Designing a small protein binder for ThiS

The target is ThiS, a small sulfur carrier protein of thiamine biosynthesis, here from a bacterium of the PVC group.

Target sequence: MELTVNGENTDYDGEATLAGLVASMDADPERVATMLNDEIVKQEGRAAAALSEGDRVEILSFAGGG

The site spans strands bearing the target's V32, A33, M35, E58, L60 and S61, the loops around I40 and F62, and a helical stretch with Q43, E44 and R46. The binder is a 92-residue minibinder that faces this surface with two helices and its N-terminal loop.

Starting binder: NPNVKIVTLEELKELAEERLADVRKRANVKSLELLEVKRISPEVVRVRFRATSRRGRTYELEIEVDADEEGVYVDEQVLAAKFYRAVKRALQ

Every structure and outcome here is computed, with each mutation's effect judged from a model of the complex and nothing measured. Each round mutates the parent, meaning the best design so far, and is compared with it. Mutations are always in the binder.

Round 1. What does R26L, in the first helix, do to the starting design? Prediction: it makes a poorer binder. Arginine forms a salt bridge with target E58, hydrogen bonds to target N6 and the I59 backbone, and rests against N6 and L60. Leucine keeps only the nonpolar contacts. Elsewhere, binder Q77 reaches target A33, but binder R85 loses its salt bridge to target E39. The lost polar links may account for the drop in this design, and the mutation is set aside.

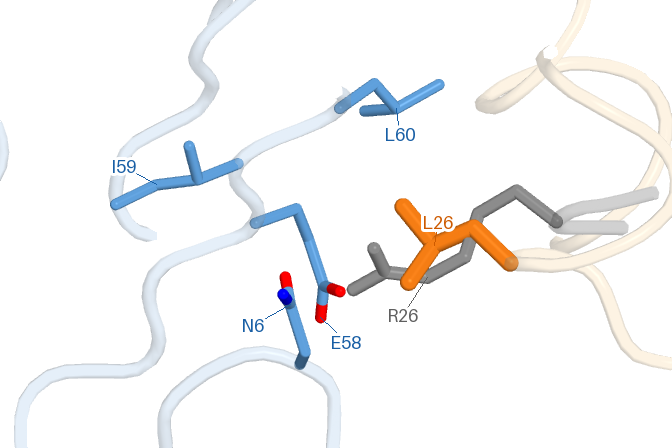
R26L beside target N6, E58, I59 and L60, with the old side chain in gray, the new one in orange and target residues in blue. In every panel, a dashed line is a polar contact in that particular model; the description keeps to bonds found in a majority of the models.

Round 2. How does R85F, in the second helix, fare? Prediction: the variant is a far poorer binder. Arginine lays its long chain across target M35 and I40 and pairs its charge with E39. With phenylalanine, the model cannot place the binder reliably, so its contacts are unknown. A rigid, uncharged ring may suit this acidic edge badly. R85 stays.

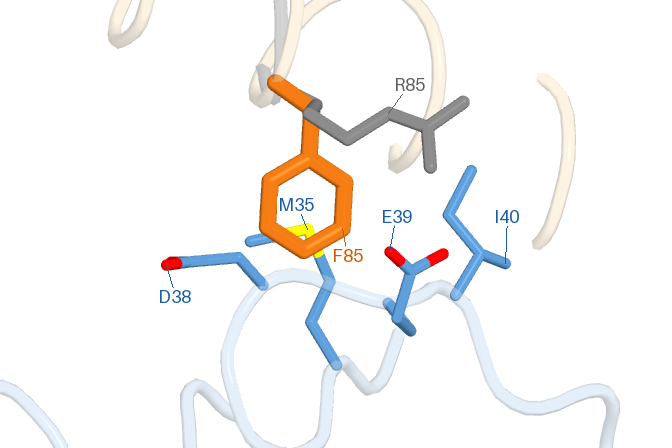
R85F, with the variant overlaid on the parent's pose, near target M35, D38, E39 and I40.

Round 3. What follows from pairing D22N in the first helix with R89N in the second? Prediction: a poorer binder results. Aspartate 22 touches target F62 and A63 and hydrogen bonds to the A63 backbone, while asparagine keeps only the F62 contact. Binder position 89 gives up a faint contact with target D38. Binder V23 replaces R19 against target F62, and binder Q77 gains target A33 but loses its hydrogen bond to Q43. The cost cannot be assigned to either mutation, and neither is kept.

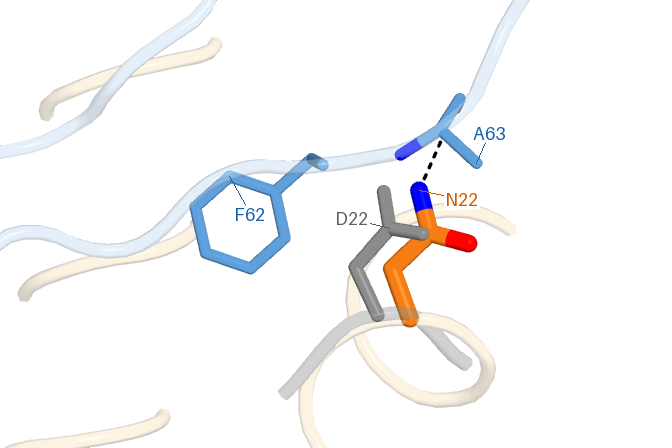
D22N next to target F62 and A63.

Round 4. How does the binder respond to N1S at its N-terminus together with R19H in the first helix? Prediction: it becomes a better binder. Serine hydrogen bonds to target E44 as asparagine did, and histidine lies against target F62 as arginine did. Since the partners are unchanged, the contacts do not explain the gain, and neither mutation can be credited alone. Both pass into the new parent.

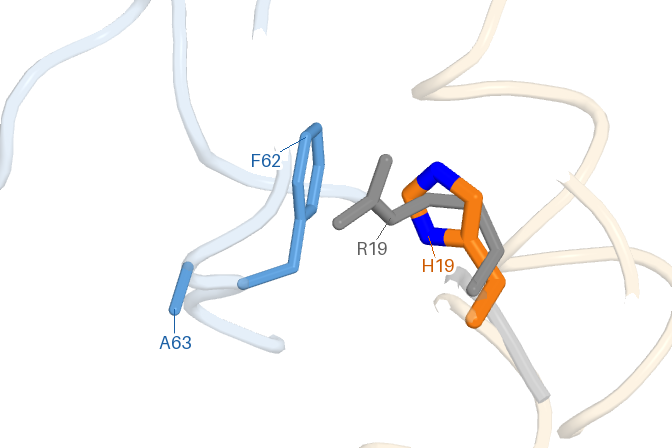
R19H next to target F62 and A63.

Round 5. What happens with E18D, which shortens an acidic side chain in the first helix? Prediction: binding is about the same. Glutamate only grazes target G64 and G65, and aspartate has no lasting contact. The position seems to lie at the fringe of the interface, where little is at stake. The parent keeps E18.

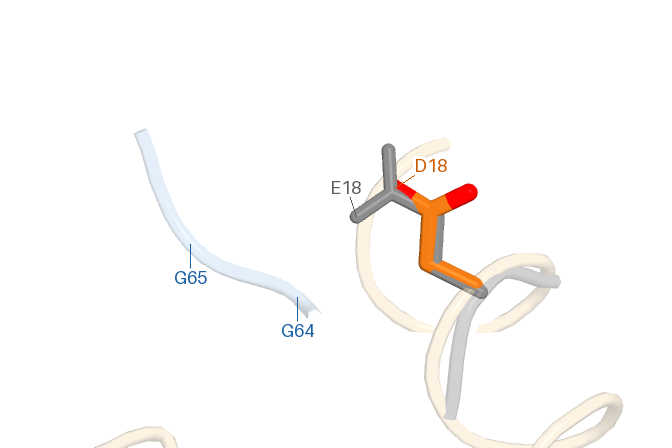
E18D near target G64 and G65.

Round 6. What is the effect of E76F in the second helix? Prediction: this is a poorer binder. Glutamate sits against target F62, but the new ring meets G65 instead. Binder H19 and Q77 also lose touch with target F62, and binder S1 loses its hydrogen bond to target E44. The bulky ring probably disturbs the group of side chains gathered around F62. E76 is retained.

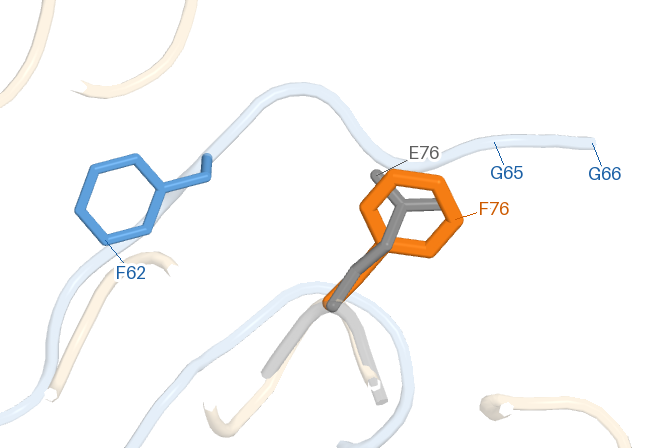
E76F with target F62, G65 and G66.

Round 7. How does R26L fare in the parent carrying S1 and H19? Prediction: it gives a far poorer binder. Arginine's links to target N6, E58 and the I59 backbone all go, leaving leucine against L60 alone, while binder Q77 again picks up target A33. Unlike in round 1, leucine does not reach N6, though that hardly accounts for so large a fall. The parent is unchanged.

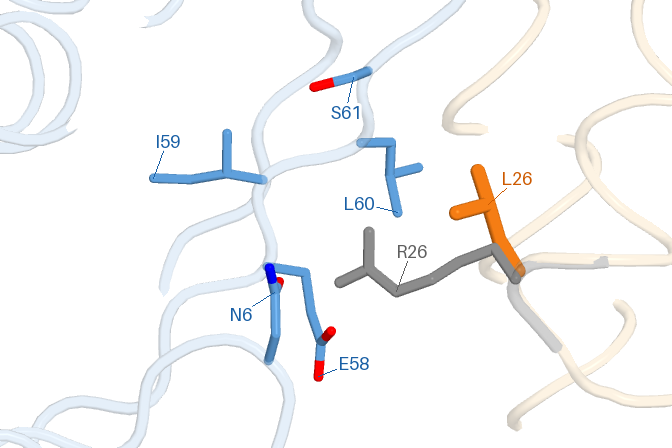
R26L among target N6, E58, I59, L60 and S61.

Round 8. What does S1K do at the N-terminus? Prediction: the design is a poorer binder than its parent. Serine hydrogen bonds to target E44, whereas lysine finds no stable partner despite carrying the opposite charge to E44. Binder D22 also slips off target F62. A long, flexible side chain at a chain end may be harder to hold in place than a short polar one. S1 stays.

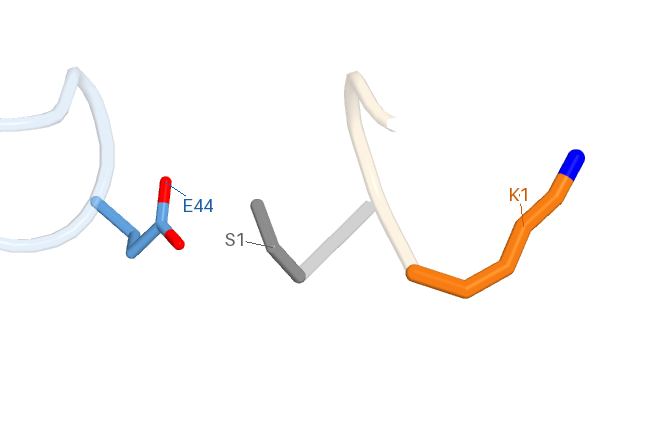
S1K near target E44.

Round 9. What comes of N3D, in the same loop? Prediction: a far poorer binder. Asparagine hydrogen bonds to target Q43. Aspartate loses that bond and brings a negative charge close to target E44, which already has binder D75 nearby. The two side chains are almost the same shape, so repulsion and the missing amide are the likely causes. N3 is kept.

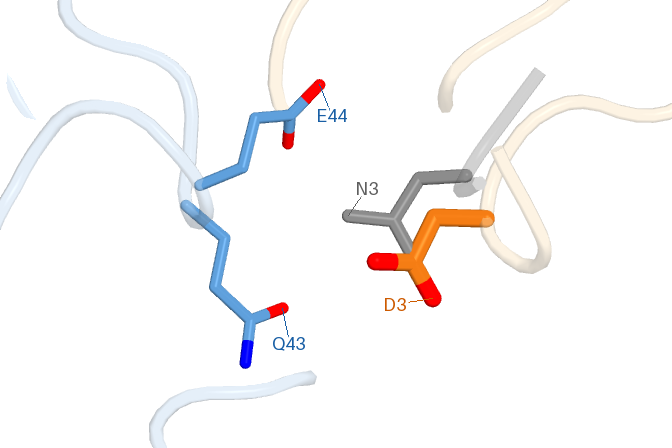
N3D beside target Q43 and E44.

Round 10. How does the neighboring mutation P2A compare? Prediction: the variant binds about as well as the parent. Proline just brushes target E44, and alanine makes no consistent contact. The loop's useful contacts appear to come from the residues on either side. The parent retains P2.

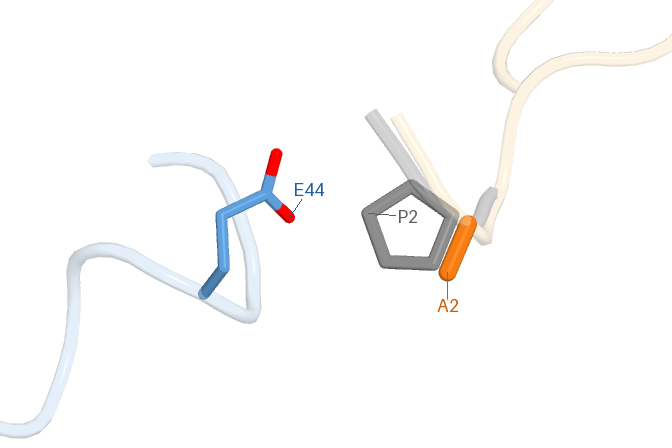
P2A near target E44.

Round 11. What does A80V, in the second helix, change? Prediction: it yields a better binder. In the parent, alanine is only in glancing contact with target A33, L60 and F62. Valine's extra methyl groups settle against A33 and F62, probably filling spare room over this hydrophobic patch. V80 is carried forward.

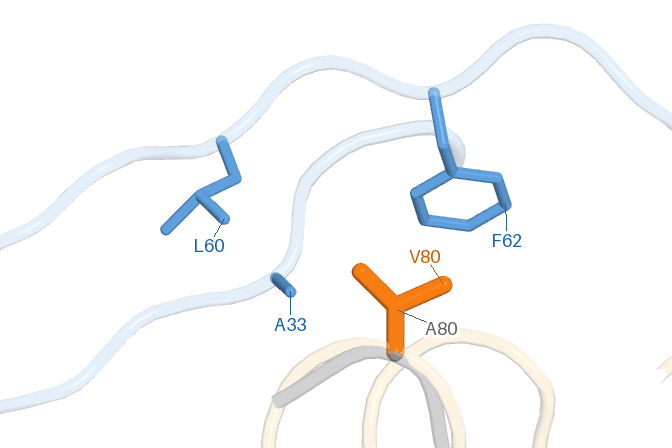
A80V facing target A33, L60 and F62.

Round 12. What happens when D22N and R26G are made together in the first helix? Prediction: binding is essentially unchanged. Asparagine 22 keeps both the contact with target F62 and the hydrogen bond to the A63 backbone. Glycine 26 abandons arginine's links to target N6, E58 and I59 and only skims L60. Those links may be dispensable in this parent, although the two mutations could offset each other. Neither is adopted.

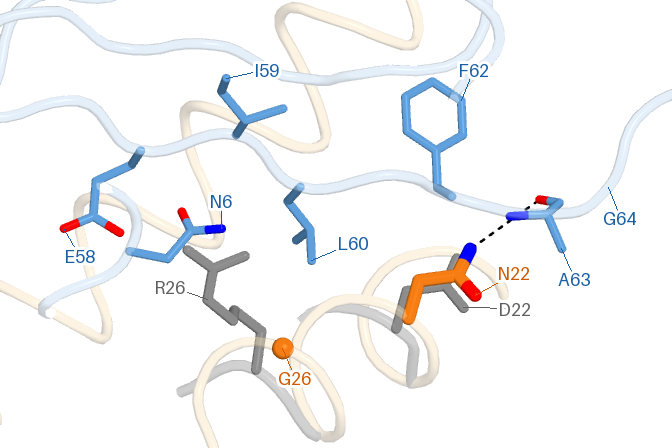
R26G and D22N with target N6, E58, I59, L60, F62, A63 and G64.

Round 13. How does Q77I, in the second helix, turn out? Prediction: the variant is a far poorer binder. Glutamine hydrogen bonds to target Q43, R46 and the backbone of P29 and E30, while lying against V32 and F62. Isoleucine cannot make these bonds and touches only A33 and F62. Binder N3 loses target Q43, and binder H19 and D22 leave target F62, with a new bond from binder R26 to the target S61 backbone in return. Glutamine's amide seems to anchor this region, and it stays.

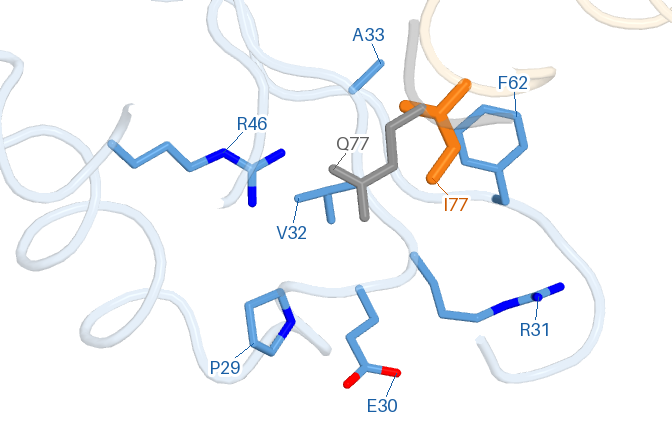
Q77I among target P29, E30, R31, V32, A33, R46 and F62.

Round 14. What does R26L do in the parent that includes V80? Prediction: it produces a better binder. As in round 7, leucine gives up the links to target N6, E58 and I59 and rests on L60, so its contacts do not explain the reversal. The two parents differ only by A80V. Firmer packing from valine may make a nonpolar residue at 26 more useful, but variability in the predictions could also contribute. L26 joins the parent.

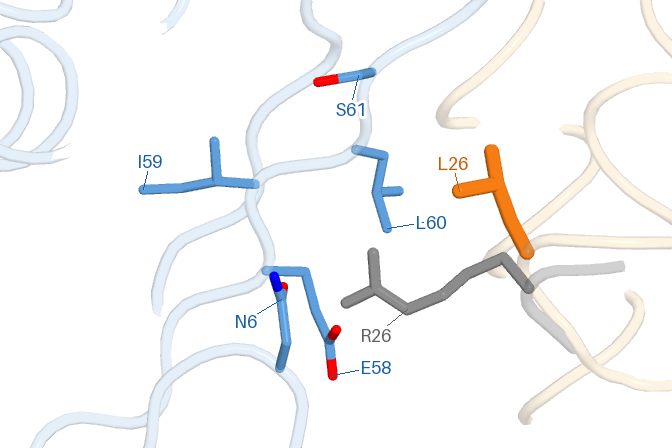
R26L with target N6, E58, I59, L60 and S61.

Round 15. What is the result of Q77Y? Prediction: the binder is poorer. Tyrosine preserves the hydrogen bond to the target E30 backbone and spreads over R31, V32, A33 and F62, but drops the bonds to Q43 and R46. Binder A81 gains target M35, while binder N3, D22 and E76 lose their links to target Q43, A63 and F62, respectively. As with isoleucine, nonpolar contact apparently cannot replace glutamine's hydrogen bonds. Q77 remains.

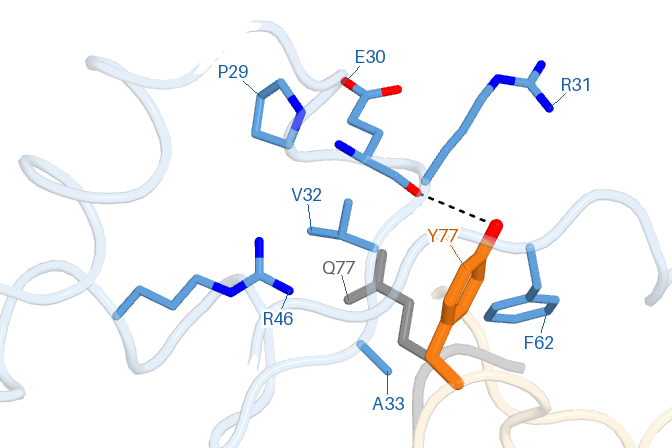
Q77Y among target P29, E30, R31, V32, A33, R46 and F62.

Round 16. How does Y84A, in the second helix, affect the design? Prediction: it leaves a poorer binder. Tyrosine covers target M35, E58 and L60 and hydrogen bonds to E58, whereas alanine scarcely reaches M35 and L60. Binder K88 now forms salt bridges with target D38 and E58, though it also nears the positive target R56. These evidently do not make up for the ring and its hydroxyl. Y84 is kept.

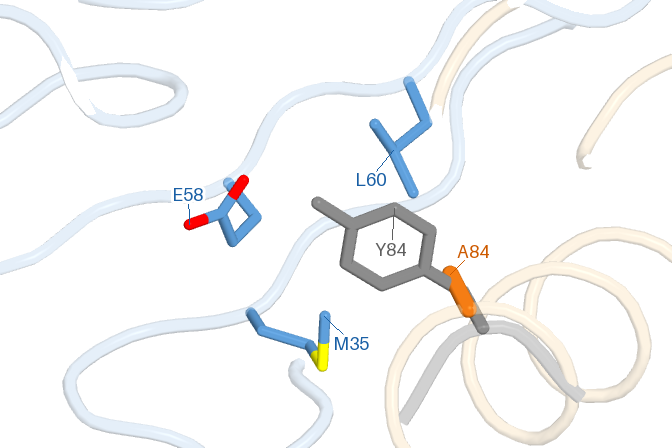
Y84A over target M35, E58 and L60.

Round 17. What do S1F at the N-terminus and R85L in the second helix do together? Prediction: they make a poorer binder. Phenylalanine 1 loses serine's hydrogen bond to target E44 and finds no lasting partner. Leucine 85 still meets target M35 and I40 and touches D38, but lacks arginine's hydrogen bond to the D38 backbone. Binder A81 gains target M35, and binder K82 leaves target I40. Either mutation could be responsible, and both are dropped.

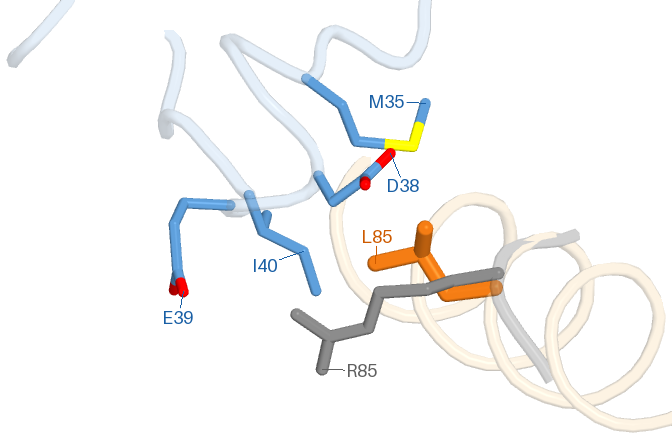
R85L beside target M35, D38, E39 and I40.

The best design overall comes from round 14 and carries N1S, R19H, R26L and A80V. It is a far better predicted binder than the start, and its interface is modelled with confidence.

Final binder: SPNVKIVTLEELKELAEEHLADVRKLANVKSLELLEVKRISPEVVRVRFRATSRRGRTYELEIEVDADEEGVYVDEQVLVAKFYRAVKRALQ

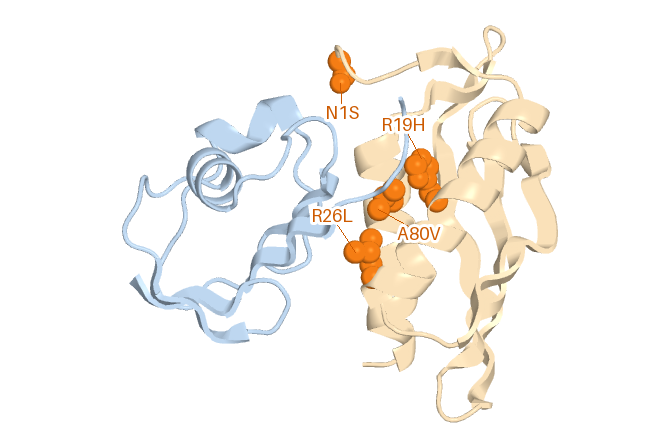
The final complex, with the target in pale blue, the binder in pale orange and side chains that differ from the start as orange spheres.

For this target, the predictions favor a binder whose second helix combines close nonpolar packing with well-placed hydrogen bonds. Binder position 80 does better with valine than alanine against target A33 and F62. Position 77 favors glutamine, which links to target Q43, R46 and the E30 backbone. Position 84 favors tyrosine over alanine for covering target M35 and L60 and bonding to E58. Position 85 favors arginine, with its chain on target M35 and I40 and its polar end toward the acidic D38 and E39.

Around this core, binder H19, D22 and E76 surround target F62. The N-terminal loop is best served by short, neutral polar side chains, with binder S1 meeting target E44 and binder N3 meeting target Q43. Position 26 depends on context: leucine against target L60 is favored only in the parent with V80. Binder positions 2 and 18 tolerate the modest changes tried.

The predictions argue against a negative charge at binder position 3, lysine at 1, phenylalanine at 76 or 85, and any trade of Q77's hydrogen bonds for nonpolar bulk.